Nanobody substitutions against a TetR/AcrR family repressor

The target was the bacterial TetR/AcrR family transcriptional regulator that represses the lmrAB and yxaGH operons.

Target sequence: MATAAKHRNSIIASAIRLFRQRGYAATGLNDILKHSGAPKGSLYHYFPGGKEQLGEEAVTVAAEVVTQTLTDLRSQHACAPDMLRGYGQLLAGWVTQAGFAEGCPIATTLLETTPQSPPLALAGQQAFARWCEVFVLQLRDDGVAAERAQRWAQLMICTVEGALLLSRVQASALPITQACDDLAALIESAAPAP

Starting nanobody, numbered sequentially along the chain: QVQLVQSGGGLVQAGGSLRLSCAASVRLPATWLMGWYRQAPGKQRELVADIVGRRPLAYADSGKGRFTISRDNAKNTVYLQMNRLKPEDTAVYYCHALDIFDPERRAWGQGTQVTVSS

Computed backbone of the complex, before any changes:
Amino acid sequence: MATAAKHRNSIIASAIRLFRQRGYAATGLNDILKHSGAPKGSLYHYFPGGKEQLGEEAVTVAAEVVTQTLTDLRSQHACAPDMLRGYGQLLAGWVTQAGFAEGCPIATTLLETTPQSPPLALAGQQAFARWCEVFVLQLRDDGVAAERAQRWAQLMICTVEGALLLSRVQASALPITQACDDLAALIESAAPAP
Amino acid sequence: QVQLVQSGGGLVQAGGSLRLSCAASVRLPATWLMGWYRQAPGKQRELVADIVGRRPLAYADSGKGRFTISRDNAKNTVYLQMNRLKPEDTAVYYCHALDIFDPERRAWGQGTQVTVSS
């Protein structure tokens, strides 16, 4: 079932997968073409700026998928602690299915390329800000004051990113579920009563 | 397996409008990128527009300002509204869905002919 006509999005998906698994520097454009099944000419047709352009677009697309995932989780839960617990369960499933060979879809690329690449640094800043905003909105709905909501949302993002790293290192989903559940409980004990 | 069933399309005069629909057989999570491609006679299949969740990601220059992609999550359906159609828009239009984090999970719709007469 080859999809020769849909090479742009297949190339982006392959870049996200390989950067996430192997790292940005260790992944060549030929690796991405081979993984995606795309012809060599189609990559430069869609990405004339080469690897950095593809990297920027890969970060942007992956980050938008995560933003929409968080937005959906928010709609499914009554409060930020439950949203965080739900996110932890979802991530635990994803890392387990990936055999713990994958973590955050953008972090590996950003750690290798920032601050040295301004386009990738900007894409990363925008991605994390948007993820943070979804949690801030829910915390504010929960009655948390604006300044605290910002700091707690950042703490949630830091916790998840750290837990994804530990999960990969330990080949276990436990760091994710434990960290998300524990932070959720701490937030519940500190937040205004419903 | 995800199956995509397209509807809409047909013959329309230049300046007219059409709305294409593409329904998925199962609920697709936010991780899925959905979109529309088209293939004119003698040309390669090209992206028209794509969307993640309810947020459009890209529009091809050829349809920018005239075409709008949208997605109804309750109906598992993605739409392409095409306004001010031109003969150059004549093509077979294909719906596509791809799990961006597990790209082996993907599907194409069956294709829908759009013909724009002068």
């Amino acid at each position: 079932m080859a999809t020769a006509a849909k090479h742009r999005n297949s190339i982006i998906a392959s870049a996200i997968r390989l950067f996430r698994q192997r790292g940005y520097a260790a992944t060549g454009l030929n690796d991405i073409l081979k993984h995606s099944g795309a012809p060599k000419g189609s990559l430069y047709h869609y990405f004339p700026g080469g690897k950095e352009q593809l990297g920027e677009e890969a970060v942007t697309v992956a980050a938008e998928v995560v933003t929409q995932t968080l937005t959906d989780l928010r709609s499914q839960h009554a409060c930020a602690p439950d949203m965080l617990r739900g996110y932890g369960q979802l991530l635990a499933g994803w890392v387990t299915q990936a055999g713990f060979a994958e973590g955050c879809p953008i972090a590996t690329t950003l750690l290798e390329t920032t601050p040295q690449s301004p386009p990738l640094a900007l894409a990363g800043q925008q991605a994390f800000a948007r993820w943070c905003e979804v949690f801030v909105l829910q915390l504010r709905d929960d009655g948390v004051a604006a300044e605290r909501a910002q700091r707690w949302a950042q703490l949630m993002i830091c916790t998840v990113e750290g837990a994804l790293l530990l999960s990969r290192v330990q080949a276990s989903a436990l760091p994710i579920t434990q960290a998300c559940d524990d932070l959720a409980a701490l937030i519940e004990s500190a937040a205004p009563a419903p | 397996q995800v199956q995509l069933v397209q509807s809409g399309g047909g013959l329309v005069q230049a300046g007219g409008s059409l709305r294409l629909s593409c329904a998925a057989s199962v609920r697709l999570p936010a991780t899925w990128l959905m979109g529309w491609y088209r293939q004119a006679p003698g040309k390669q299949r090209e992206l028209v527009a794509d969307i993640v969740g309810r947020r459009p990601l890209a529009y091809a220059d050829s349809g920018k300002g005239r075409f709008t992609i949208s997605r109804d999550n309750a109906k598992n359906t993605v739409y392409l509204q095409m306004n001010r159609l031109k003969p150059e828009d004549t093509a077979v239009y294909y719906c596509h869905a791809l799990d961006i984090f597990d790209p082996e999970r993907r599907a194409w719709g069956q294709g829908t002919q759009v013909t724009v007469s002068s």

All structures and effects described here came from computation, and none was measured in an experiment.

1. The first mutant, L98Y with R106Q, scored far below the starting design, which remained the incumbent. In the nanobody's CDR3, L98 had rested against target N9, while R106 had hydrogen-bonded to target S10 near the like-charged K6. Removing that positive charge might have eased a repulsion, but the mutant could not be placed reliably, and neither substitution could be singled out.

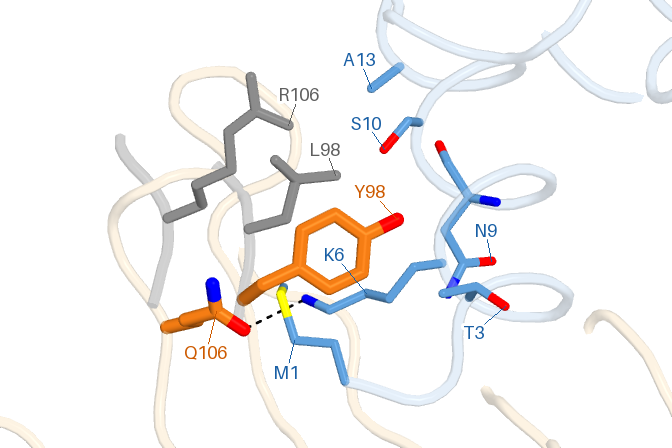
L98Y and R106Q near target K6, N9 and S10, with old side chains gray, new ones orange and target residues blue. The close-ups each come from a single predicted structure, whose polar contacts are dashed; the text counts only contacts that most of the models share.

2. G53D, in CDR2, was expected to reduce affinity sharply. The glycine had only grazed target Q68, and the aspartate gave no trustworthy complex to inspect. Its negative charge may have been unwelcome near target E64, which the neighboring nanobody residue V52 touched.

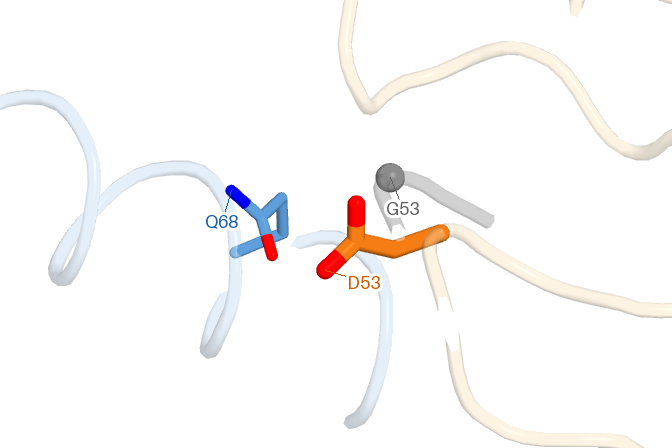
G53D beside target Q68.

3. Combining I100V and F101Y in CDR3 scored below the incumbent. I100 had touched target A13, V61 and V65, whereas the shorter valine kept only V61. F101 had lain among target I16, A62, V65, W94 and P105. Tyrosine retained I16, V65 and a backbone hydrogen bond to target R17, but traded the others for R20. Thinner hydrophobic packing was a plausible cause, at either position or both.

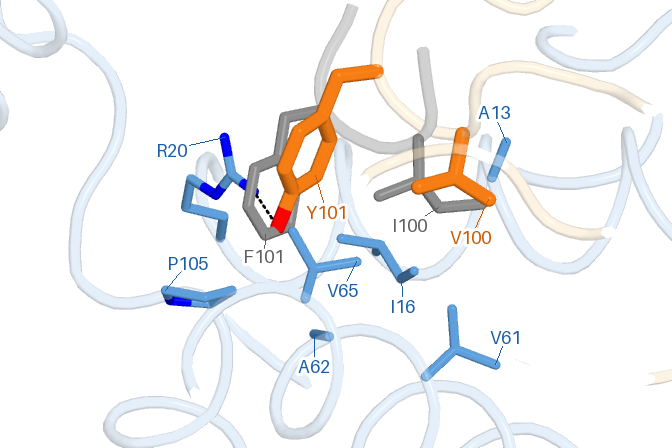
I100V and F101Y with target A13, I16, R20, V61 and V65.

4. D50Y together with L98P fell far below the incumbent. D50, in CDR2, had formed a salt bridge with target R8 and a hydrogen bond to target N9, which nanobody L98 also touched. No dependable binding mode emerged. Tyrosine could not supply the charge and proline would constrain the CDR3 backbone, so either could have been responsible.

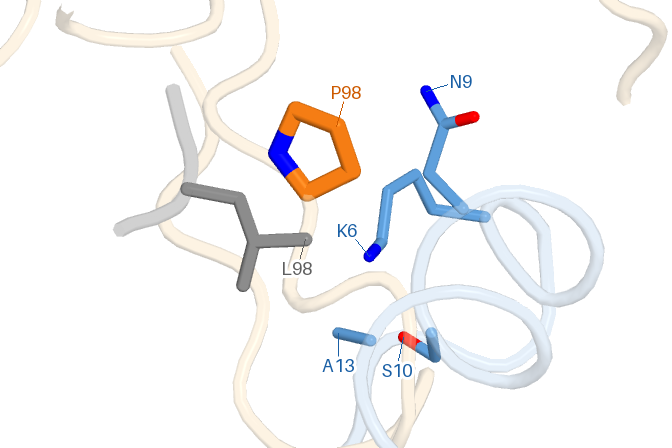
L98P, laid onto the earlier design's pose, with target K6, N9, S10 and A13.

5. A30L with F101M was expected to reduce affinity. In CDR1, leucine met target Q68 just as alanine had. Methionine at 101 touched only target R20, giving up the phenylalanine's hydrophobic partners and the backbone bond to target R17. Nanobody T31 and V52 also lost target V65. A flexible chain may have been a poor replacement for the flat ring, though A30L was not tested separately.

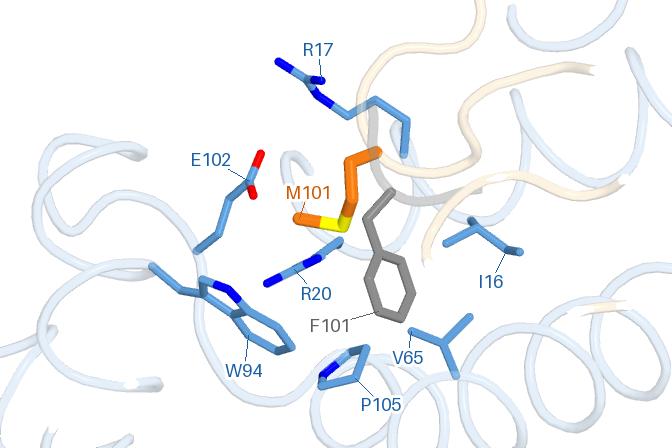
F101M with target I16, R17, R20, V65, W94 and P105.

6. Pairing I100P with F101Y scored far below the incumbent. The original residues had covered the hydrophobic patch around target A13, I16, V61 and V65, and the mutant's position was too uncertain to yield contacts. Since F101Y had done less harm alongside valine, proline probably added to the damage, perhaps by distorting the loop.

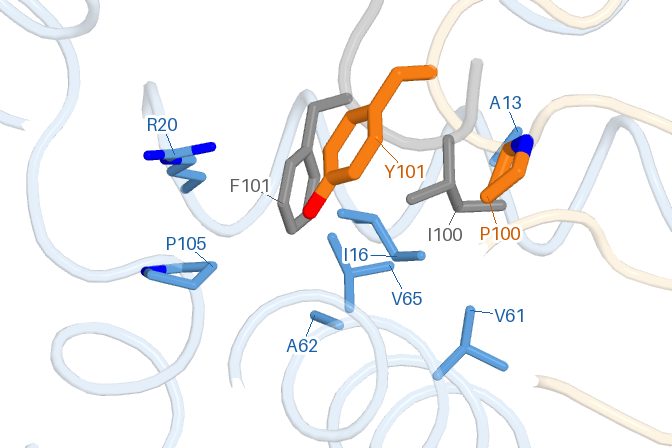
I100P and F101Y near target A13, I16, V61 and V65.

7. On its own, L98Y was expected to reduce affinity greatly. The leucine's contact with target N9 gave way to a complex that could not be modelled with confidence. This substitution was therefore sufficient for a drop like the first mutant's, leaving the effect of R106Q unknown. The space against this target helix may have been too tight for tyrosine.

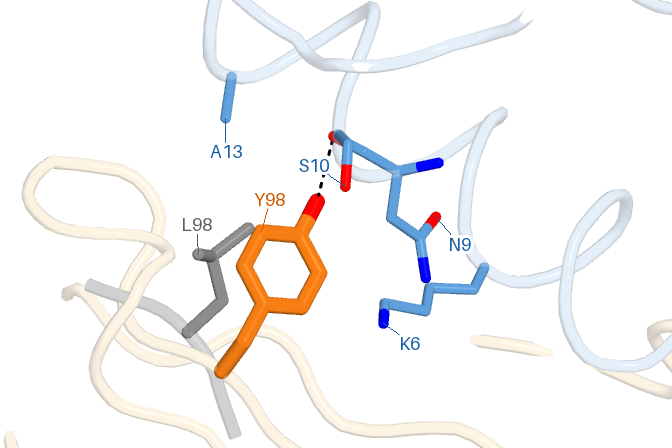
L98Y near target K6, N9, S10 and A13.

8. The single substitution F101L scored far below the incumbent. Where phenylalanine had reached target I16, A62, V65, W94 and P105, leucine produced no reliable placement. Hydrophobicity alone was evidently not enough. Together with the tyrosine and methionine mutants, this suggested a site suited to an unsubstituted aromatic ring.

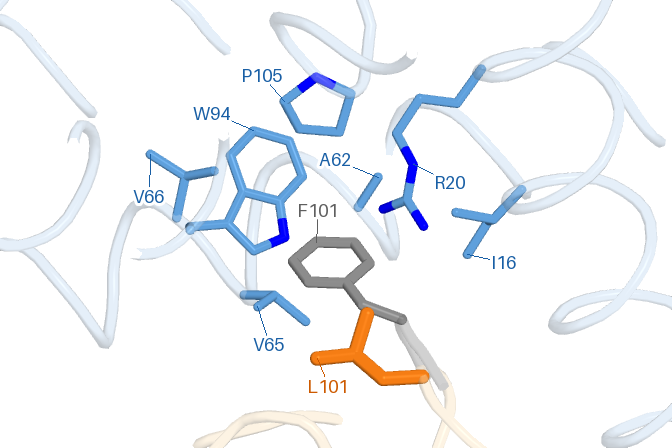
F101L among target I16, A62, V65, W94 and P105.

9. A large reduction in affinity was expected from P103F. This CDR3 proline had sat against target A13, and the mutant gave no credible arrangement of the two proteins. The larger ring may have crowded the helix, or the loop may have needed proline's rigidity.

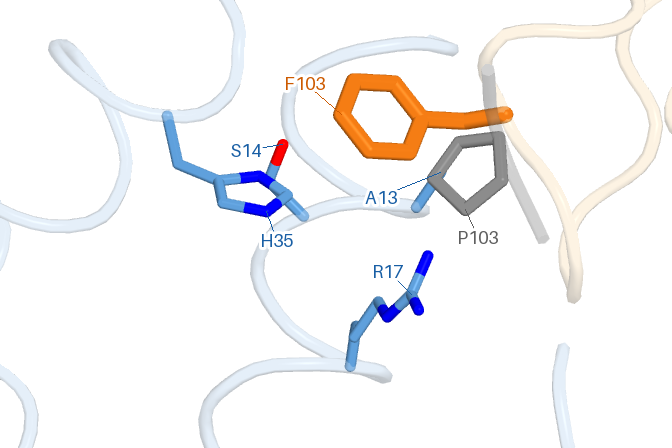
P103F near target A13, S14, R17 and H35.

10. P103W plus R106T also scored far below the incumbent. With no reliable complex, nothing could be seen to replace the proline's contact with target A13 or the arginine's hydrogen bond to target S10. The result fitted a dislike of bulky aromatics at 103, although R106T could have contributed.

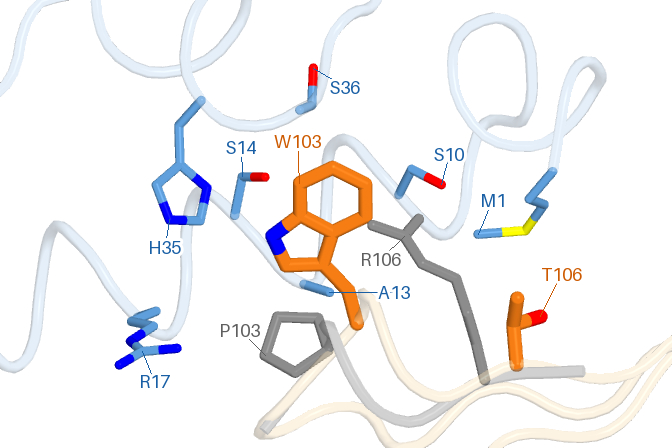
P103W and R106T near target S10, A13, R17 and H35.

11. V52I and A58Y, both in CDR2, were together expected to enhance affinity, and this mutant became the incumbent. Isoleucine kept valine's contacts with target E64 and V65 and also reached V61. A58 had had no steady partner, but tyrosine lay against target R8 and Y46, as did framework L47 of the nanobody. The extra buried surface apparently outweighed losing the hydrogen bond from D50 to target N9 and the salt bridge from R55 to target E64. Neither substitution was tested alone.

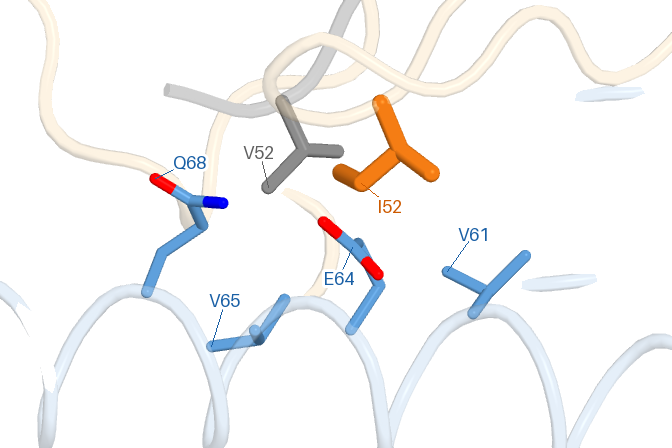
V52I with target V61, E64, V65 and Q68.

12. Added to that design, G53S scored above it and was carried forward. Glycine had hardly met target Q68, whereas serine hydrogen-bonded to it and pressed against target E64, although nanobody T31 slipped away from target V65. There was room for a side chain here, which suggested that aspartate's problem in the earlier background had been its charge.

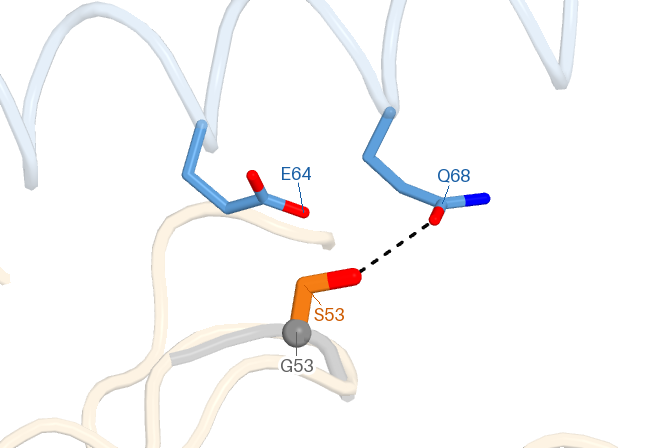
G53S between target E64 and Q68.

13. The CDR2 pair R55Y and L57F was expected to reduce affinity substantially. In the incumbent, R55 touched target T60 and had regained its salt bridge with E64, despite lying near the positive target R130. Tyrosine kept only an uncharged contact with E64. Phenylalanine at 57 added target T60 to leucine's contact with V61, but nanobody D50 lost its salt bridge to target R8. The missing charge pairs may have mattered more than the added packing.

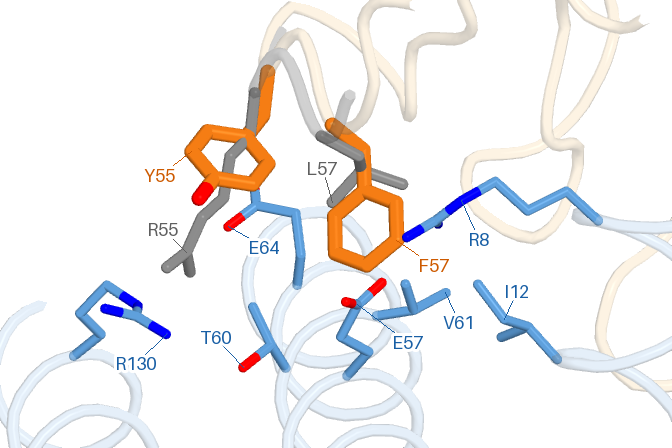
R55Y and L57F with target R8, T60, V61, E64 and R130.

14. L57V scored below the incumbent. Leucine had sat against target V61, while the shorter valine merely brushed target V61 and R8. The salt bridge from nanobody D50 to target R8 disappeared again. Its loss in both mutants at 57 suggested that leucine's shape helped to seat CDR2 for that pairing.

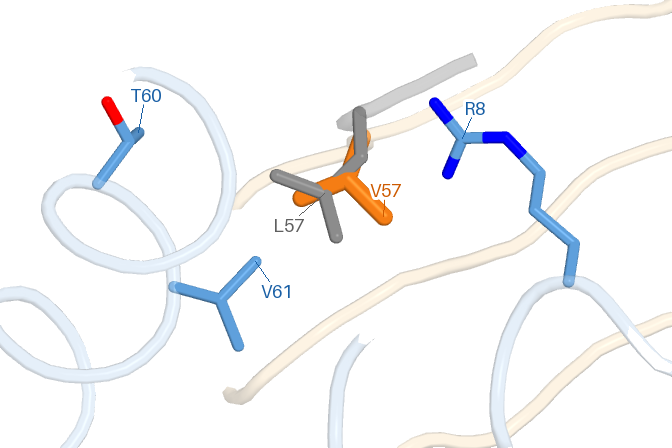
L57V near target R8, T60 and V61.

15. T31S with S53N was expected to enhance affinity, and it replaced the incumbent. In CDR1, serine settled against target V65, which threonine had only skimmed. Asparagine at 53 touched and hydrogen-bonded to both target E64 and Q68, where serine had bonded only to Q68. A neutral amide can donate hydrogen bonds to both partners, which plausibly helped, but the gain could not be divided between the substitutions.

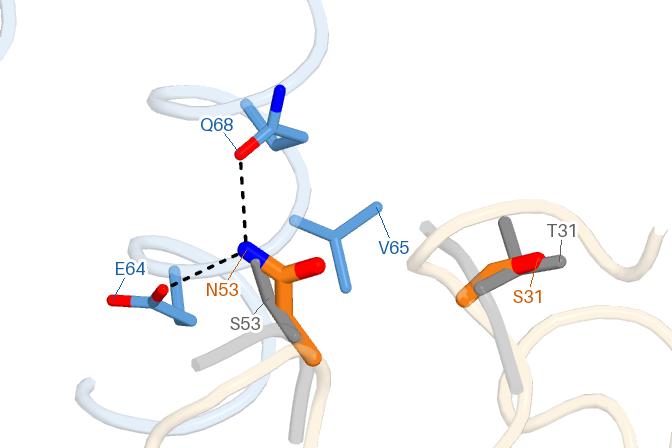
T31S and S53N with target E64, V65 and Q68.

That mutant was the best design overall and scored far above the start, with a confidently predicted interface. It carried T31S, V52I, G53N and A58Y relative to the starting nanobody.

Final sequence: QVQLVQSGGGLVQAGGSLRLSCAASVRLPASWLMGWYRQAPGKQRELVADIINRRPLYYADSGKGRFTISRDNAKNTVYLQMNRLKPEDTAVYYCHALDIFDPERRAWGQGTQVTVSS

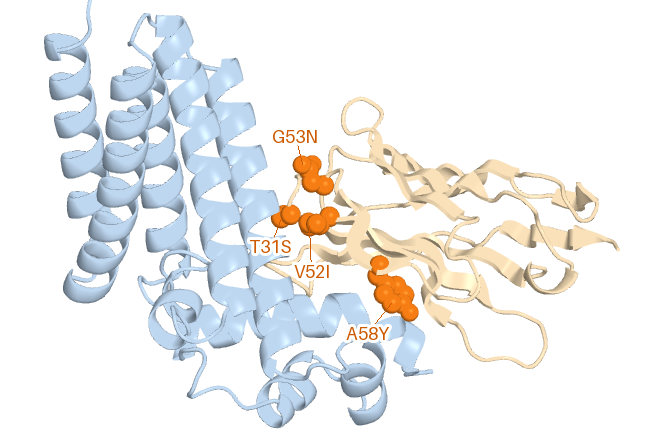
The whole final complex, with the target pale blue, the nanobody pale orange and side chains that differ from the start as orange spheres.

The predictions favored keeping the original CDR3 side chains: L98 against target N9 and S10, I100 against target A13 and V61, F101 against target I16 and V65, and P103 against target A13. Every mutant that altered these positions scored lower.

In CDR2, they favored the acidic D50 opposite target R8, with R55 and L57 retained beside target E64 and V61. The gains came with isoleucine at 52 against target V61 and V65, tyrosine at 58 against target R8 and Y46, and a neutral hydrogen-bonding residue at 53 facing target E64 and Q68, accompanied by serine at 31 in CDR1. Only position 53 showed a benefit in isolation.

The predictions argued against aspartate at 53, tyrosine at 98, large aromatics at 103, leucine at 101 and valine at 57. Prolines at 98 or 100 and aromatics at 50, 55 or 57 also looked unfavorable, though they appeared only in double mutants.